# Substitutions in a minibinder against an NfeD-like protein

The target was an NfeD-like C-terminal domain-containing protein from Cyanobacteriota.

Target sequence: MSPGVFLGKQSMKNFTEGIVDEVLKPYQEWRVKVHGVYWHACSQVNFNFSPGDHIQVVGRNNLKLVIAPM

Starting minibinder: DEIENLIWLLEEAIEMLKEAAENNVEDLAEVRKTVVTMGLRLLDVAAKKRGGTDFDEFLRSLRELLEKFRGENPKDSIDEVIEAATAVAKILKQ

Structure prediction before any mutation:
Amino acid sequence: MSPGVFLGKQSMKNFTEGIVDEVLKPYQEWRVKVHGVYWHACSQVNFNFSPGDHIQVVGRNNLKLVIAPM
Amino acid sequence: DEIENLIWLLEEAIEMLKEAAENNVEDLAEVRKTVVTMGLRLLDVAAKKRGGTDFDEFLRSLRELLEKFRGENPKDSIDEVIEAATAVAKILKQ
């Protein structure tokens, strides 16, 4: 269990989808567009997302959304 | 569905803003902007899916309030933004 990470889970049938807008730190941090709004994002596993990649939002860690591949 | 996902995102943005304000972080203005923008986005979606004169009037007043915050200095009215966005999320969960 990671400190400062989302402690509860919201049960959803489908995760919220988004698109990577910019790589802020390779393998670590991105800017993503989700429902027309820009968010700072990170991941639980080191993914190599590129601008234009489709992702799903799977949680939140502090001030960042946690994202994963579609 | 779309509105449930938007409610979740707005609630997370509100929590981000609370945390940003408590810790006096450099990103406060950006997080406030996210909350105001998500609040307005959710109200737009709700207006398409729901009618009723009294309900529409209430949504319009919240929309006007959030638009006012969007035009202000990006670090002003943090508590008021939180309250307004919370009201949006609360109403649409009913």

All structures and effects on binding were computed, and none was tested experimentally.

## Asn5Glu

Binder Asn5, in helix 1, lay against target Thr16. In the model, Asn5Glu appeared to improve binding over the starting design. Glutamate kept that contact and added a hydrogen bond to target His35, probably through its longer reach, although binder Trp8 lost target Gln10. This variant became the reference, the design on which further substitutions were made and judged.

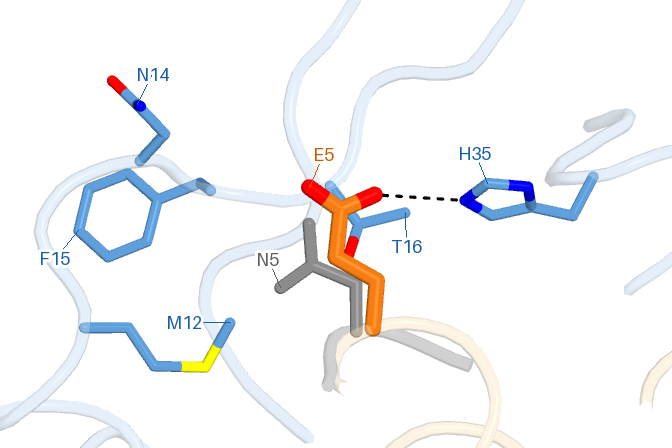
Asn5Glu (old side chain gray, new orange) with target Met12, Asn14, Phe15, Thr16 and His35 (blue). These views use one predicted model apiece and draw its polar contacts as dashes; the text follows the consensus of the predictions, so the two can differ.

## Glu12Ile and Glu80Arg

Binder Glu12, in helix 1, formed a salt bridge with target Arg60, whereas Glu80, in helix 4, lay outside the interface. The predicted interface with both substitutions was better than the reference's, and both were retained. Ile12 still touched Arg60, Arg80 made no steady contact, and binder Glu19 and Ala20 gained target Asn62 and Leu63, respectively. Nonpolar packing may have outweighed the lost bridge, but neither substitution was tested alone.

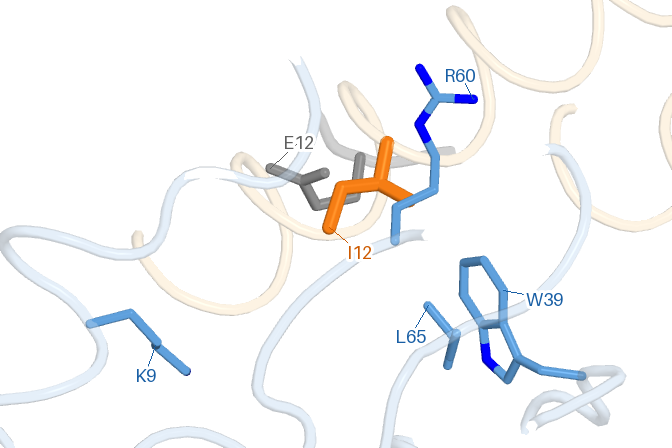
Glu12Ile with target Lys9, Trp39, Arg60 and Leu65.

## Ile12His and Thr34Leu

Binder Ile12 rested on target Arg60, and Thr34, in helix 2, on target Trp39. The variant's predicted binding was judged far worse than the reference's. It could not be placed reliably on the target. Histidine may have packed poorly beside arginine, or leucine crowded the tryptophan.

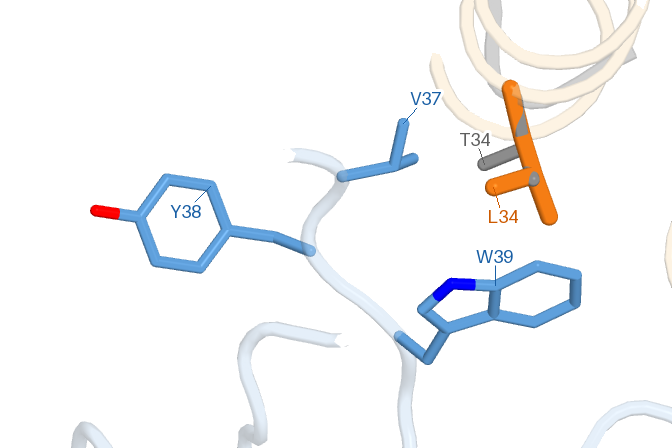
Thr34Leu with target Val37, Tyr38 and Trp39.

## Met38Glu

Binder Met38, in helix 2, covered target Val37 and Trp39. With glutamate there, the binder was predicted to bind far more loosely. No dependable complex emerged, plausibly because burying a carboxylate against these nonpolar side chains would strip its water without compensation.

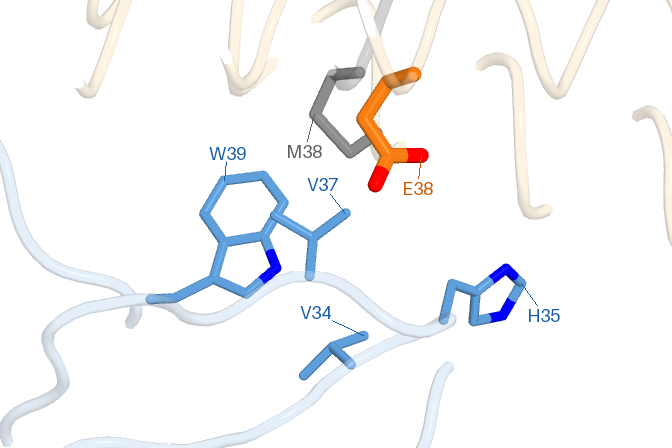
Met38Glu with target Val34, His35, Val37 and Trp39.

## Trp8Tyr, Met16Tyr and Glu19His

Along binder helix 1, Trp8 touched target Phe6, Lys9, Thr16 and Val57; Met16 sat among target Trp39, Arg60, Leu63, Lys64 and Leu65; and Glu19 paired with target Arg60 beside Asn62. Replacing all three was a large step backward in predicted binding. The binding mode was unresolved. A rigid ring may not have fitted where flexible methionine had, although shrinking Trp8 or losing the salt bridge could also have contributed.

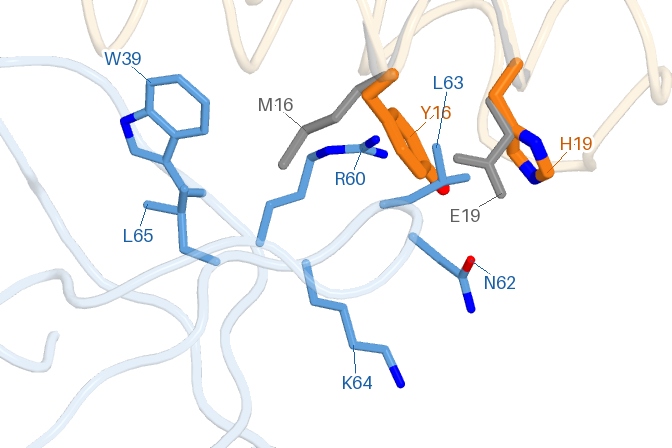
Met16Tyr and Glu19His, overlaid on the reference pose, with target Trp39, Arg60 and Asn62 to Leu65.

## Glu4Tyr, Ala13Met and Ala20Arg

In binder helix 1, Glu4 grazed target Phe15 and Ala13 met target Trp39, while Ala20, in the following loop, met target Leu63. With these substitutions, affinity was expected to fall sharply. The model found no convincing arrangement, perhaps because neither alanine's site had room for so long a side chain.

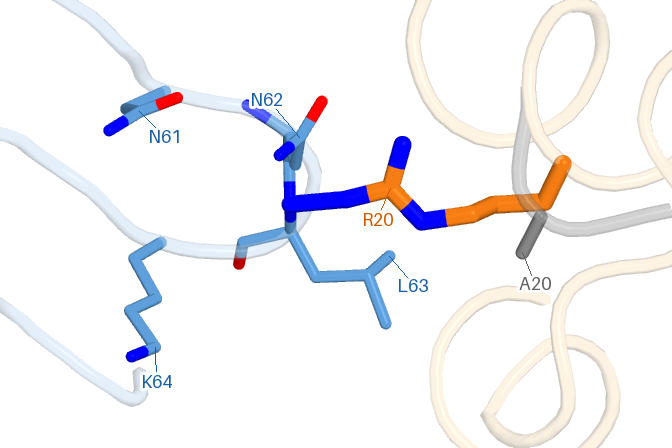
Ala20Arg with target Asn61, Asn62, Leu63 and Lys64.

## Glu19Ala and Arg41Ala

Binder Glu19 bridged to target Arg60, and Arg41, in helix 2, hydrogen-bonded to the backbone of target His35. In the model, the two alanines appeared to weaken binding. Ala19 only brushed target Leu63, and Ala41 had no lasting partner, suggesting that at least one of the lost polar interactions mattered.

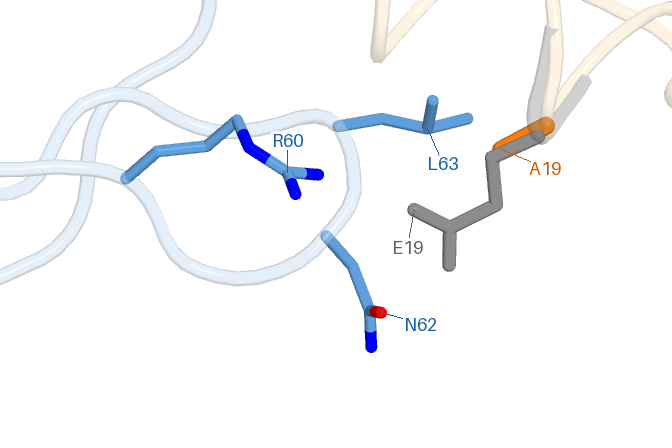
Glu19Ala with target Arg60, Asn62 and Leu63.

## Glu2Trp, Leu9Thr and Thr34Ile

In binder helix 1, Glu2 skimmed target His35, and Leu9 nestled among target Thr16, Val34, His35 and Trp39; binder Thr34 also met Trp39. The variant's predicted interface was worse than the reference's. Trp2 made no steady contact, Thr9 kept only His35 and Trp39, and binder Glu5 lost its hydrogen bond. Ile34 gained target Val37, apparently too little to compensate.

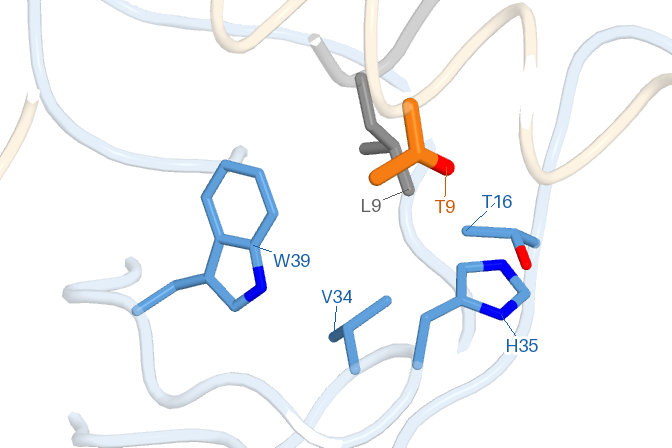
Leu9Thr with target Thr16, Val34, His35 and Trp39.

## Glu15Asp and Ala20Ile

Binder Glu15, in helix 1, scarcely reached target Arg60, while Ala20 adjoined target Leu63. Modelled binding was judged better, and this variant became the reference. Both new residues kept their predecessors' partners, so the contacts did not explain the gain, though isoleucine plausibly covered more of Leu63.

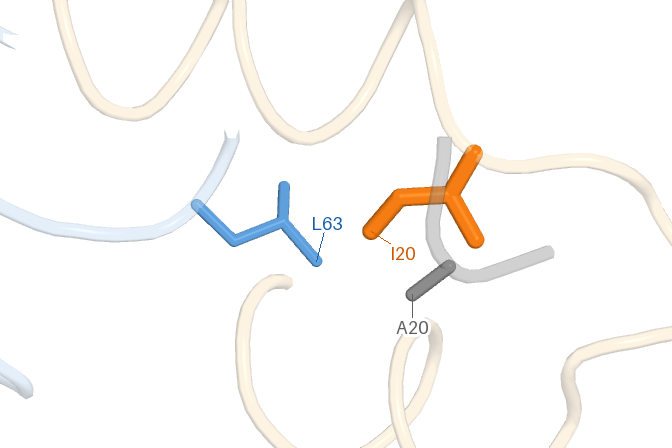
Ala20Ile with target Leu63.

## Leu66Phe

Binder Leu66, in helix 3, had no stable contact with the target. With phenylalanine there, the binder was predicted to hold the target far more loosely. Phe66 also stayed outside the interface, so its ring may instead have disturbed the binder's own packing.

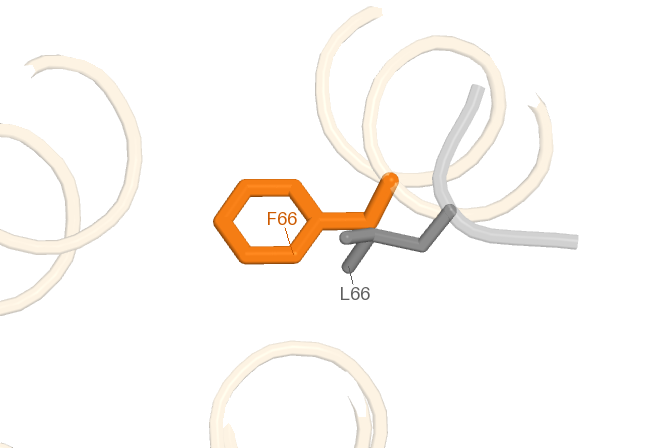
Leu66Phe, with no target residue nearby.

## Glu11Ser and Glu19Asp

In binder helix 1, Glu11 had no regular target partner, while Glu19 paired with target Arg60. In predicted binding, the variant was a large setback. Ser11 remained unengaged and Asp19 kept the salt bridge, leaving the loss unexplained by contacts. Both new residues generally favor helices less than glutamate does.

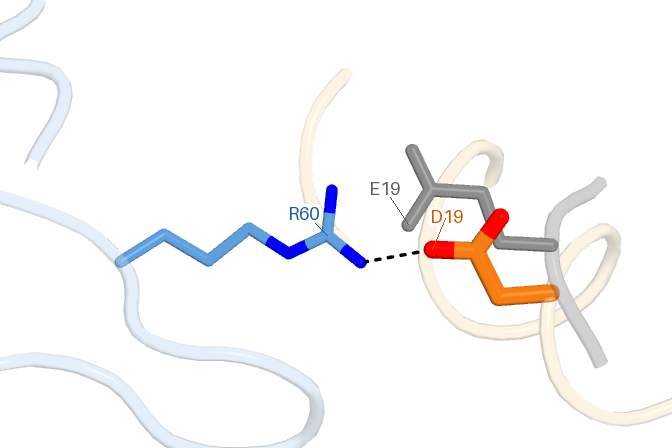
Glu19Asp with target Arg60.

## Ala21Leu

Binder Ala21, in the loop after helix 1, lay off the interface. With leucine, affinity was expected to drop steeply. Leu21 gained no partner, while binder Glu2 lost target His35 and binder Asp27 lost target Leu63. The added bulk may have shifted the adjoining helices.

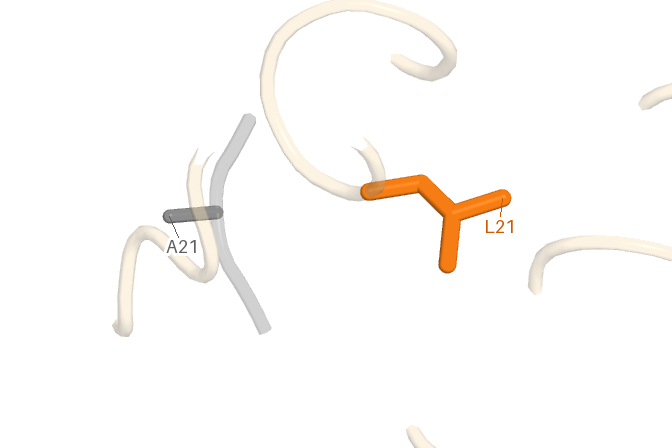
Ala21Leu, with the reference overlaid on the variant's pose and no target residue nearby.

## Glu19Asp, Val36Leu and Ser61Lys

Binder Glu19 bridged to target Arg60, whereas Val36 in helix 2 and Ser61 in helix 3 made no steady target contact. In the model, the combination appeared to improve binding, and it became the reference. Asp19 kept the bridge, Leu36 and Lys61 stayed off the interface, and binder Trp8 gained target Lys9. Since Glu19Asp had fared badly with Glu11Ser, its companions probably made the difference, perhaps through helix stability.

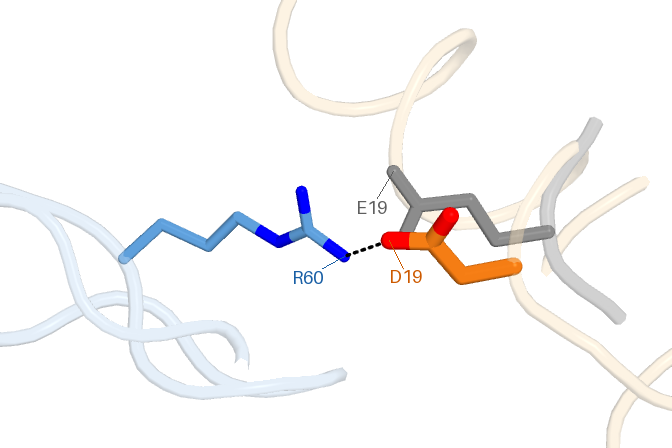
Glu19Asp beside target Arg60.

## Ala84Ser and Ala87Gly

Neither alanine, both in binder helix 4, engaged the target. The variant's predicted interface was far worse than the reference's. The new residues remained distant, yet binder Ile12 lost target Phe6. A loosened helix, a common effect of glycine, was one possible cause.

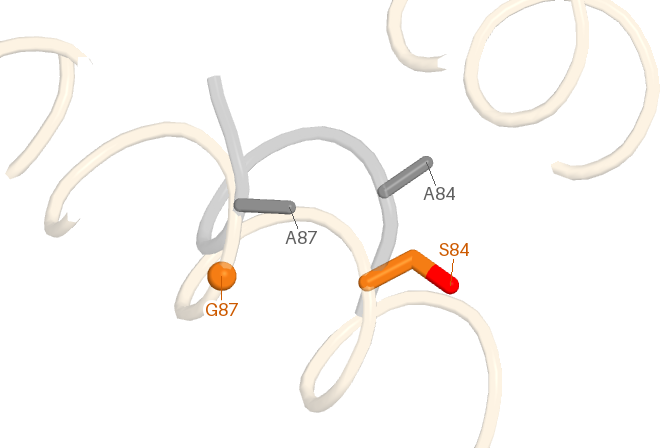
Ala84Ser and Ala87Gly, with no target residue nearby.

## Asp27Lys and Glu30Pro

In binder helix 2, Asp27 touched target Leu63 and Glu30 had no consistent partner. Modelled binding was judged far worse. Lys27 still reached Leu63 and Pro30 stayed unengaged, but binder Leu9 lost target Thr16 and Ile12 lost target Phe6. Proline, lacking an amide hydrogen, may have distorted the helix, although the charge reversal could also have mattered.

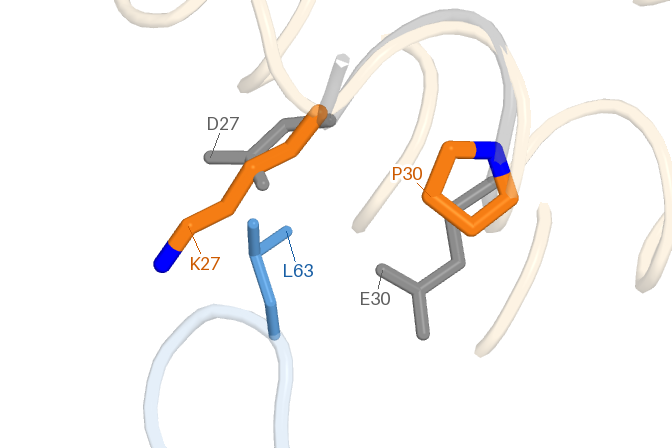
Asp27Lys and Glu30Pro with target Leu63.

## Asp44Lys, Val45Lys and Ala84Ser

Binder Asp44 and Val45, in helix 2, lay off the interface, as did Ala84. Once all three were replaced, predicted binding was far looser. Only Lys45 grazed the target, at His35, while binder Trp8, Ile12 and Asp27 lost target Lys9, Phe6 and Leu63, respectively. Clustered positive charge may have unsettled helix 2.

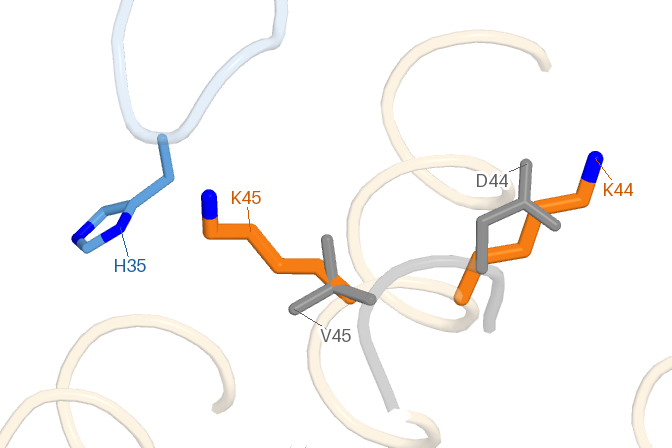
Val45Lys and Asp44Lys with target His35, the reference overlaid on the variant's pose.

## Leu9Gln and Arg41Lys

Binder Leu9 contacted target Thr16, Val34, His35 and Trp39, while Arg41 now only brushed His35. The pair was a large step backward in predicted binding. No trustworthy placement was obtained. Putting a polar amide in a largely nonpolar site seemed a likelier cause than the conservative change to lysine.

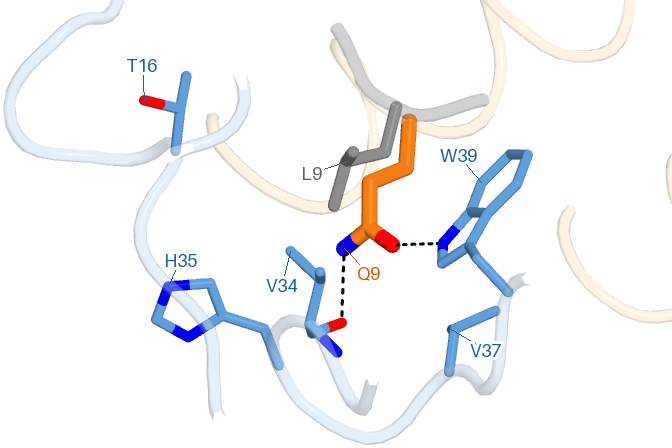
Leu9Gln with target Thr16, Val34, His35, Val37 and Trp39.

## Leu9Phe and Arg41Glu

The same binder residues, both adjoining target His35, were replaced by an aromatic and an acidic side chain. Affinity was expected to fall greatly. The complex was again unresolved. Phenylalanine may have overfilled the leucine's site, but its effect could not be separated from the charge reversal.

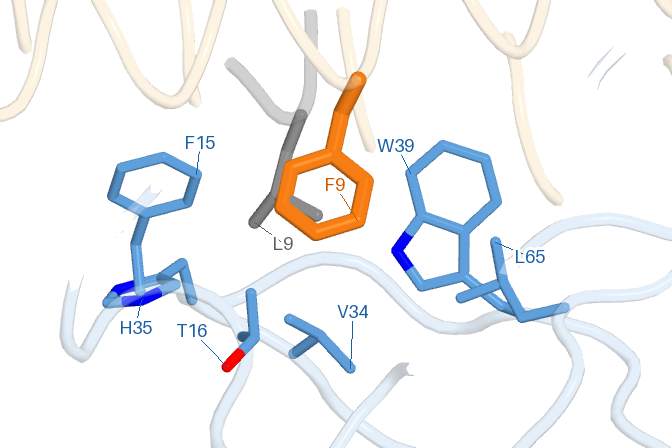
Leu9Phe with target Phe15, Thr16, Val34, His35, Trp39 and Leu65.

## Ala84Ser

Binder Ala84, remote from the target, was replaced alone. In the model, serine appeared to leave binding about the same, and the reference was kept. Ser84 made no target contact. The earlier losses therefore probably depended on Ala87Gly and on one or both lysines at positions 44 and 45.

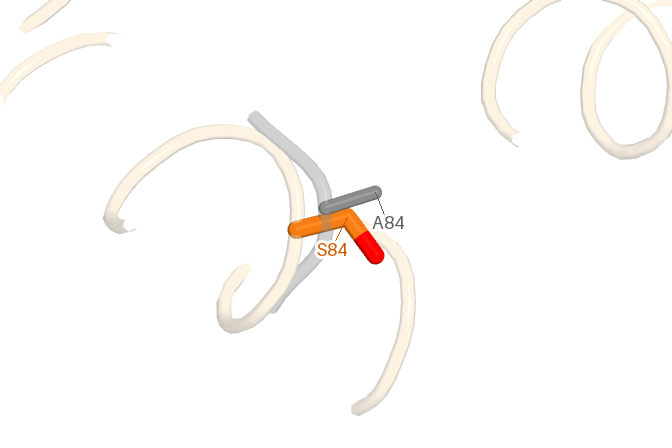
Ala84Ser, with no target residue nearby.

## The final design and the target's preferences

The best design carried Asn5Glu, Glu12Ile, Glu15Asp, Glu19Asp, Ala20Ile, Val36Leu, Ser61Lys and Glu80Arg. It was predicted to bind far better than the starting design, through a confidently modelled interface.

Final sequence: DEIEELIWLLEIAIDMLKDIAENNVEDLAEVRKTVLTMGLRLLDVAAKKRGGTDFDEFLRKLRELLEKFRGENPKDSIDRVIEAATAVAKILKQ

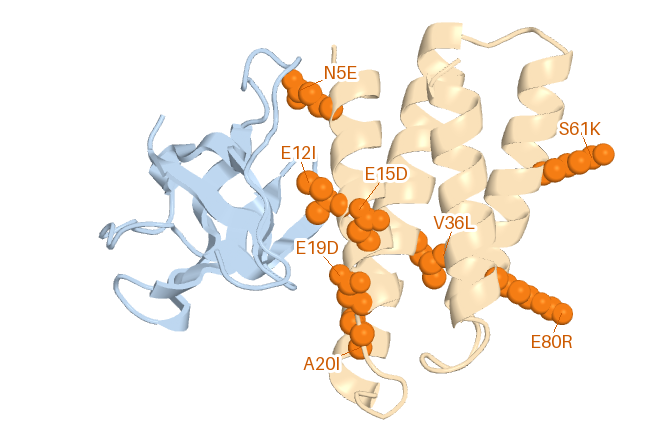
The final complex, with the target pale blue, the binder pale orange and substituted side chains as orange spheres.

The predictions favored a largely nonpolar face on binder helices 1 and 2. Leu9, Ala13, Met16, Thr34 and Met38 surrounded target Trp39, with Thr37 and Met38 against target Val37 and Trp8 against target Lys9, Thr16 and Val57. The preferred designs kept position 8 large and aromatic, 13 small, and 9, 16 and 38 hydrophobic but not aromatic. They placed isoleucines at 12 and 20 against target Arg60 and Leu63, a glutamate at 5 to hydrogen-bond with target His35, and an acidic residue at 19 to pair with target Arg60. Most of these preferences were inferred from combined substitutions.

The predictions disfavored a negative charge at 38, and variants with polar or bulkier residues at 9 or added bulk at 13 and 16. Away from the interface, they argued against enlarging positions 21 and 66, clustering lysines in helix 2, and introducing proline or glycine into helices.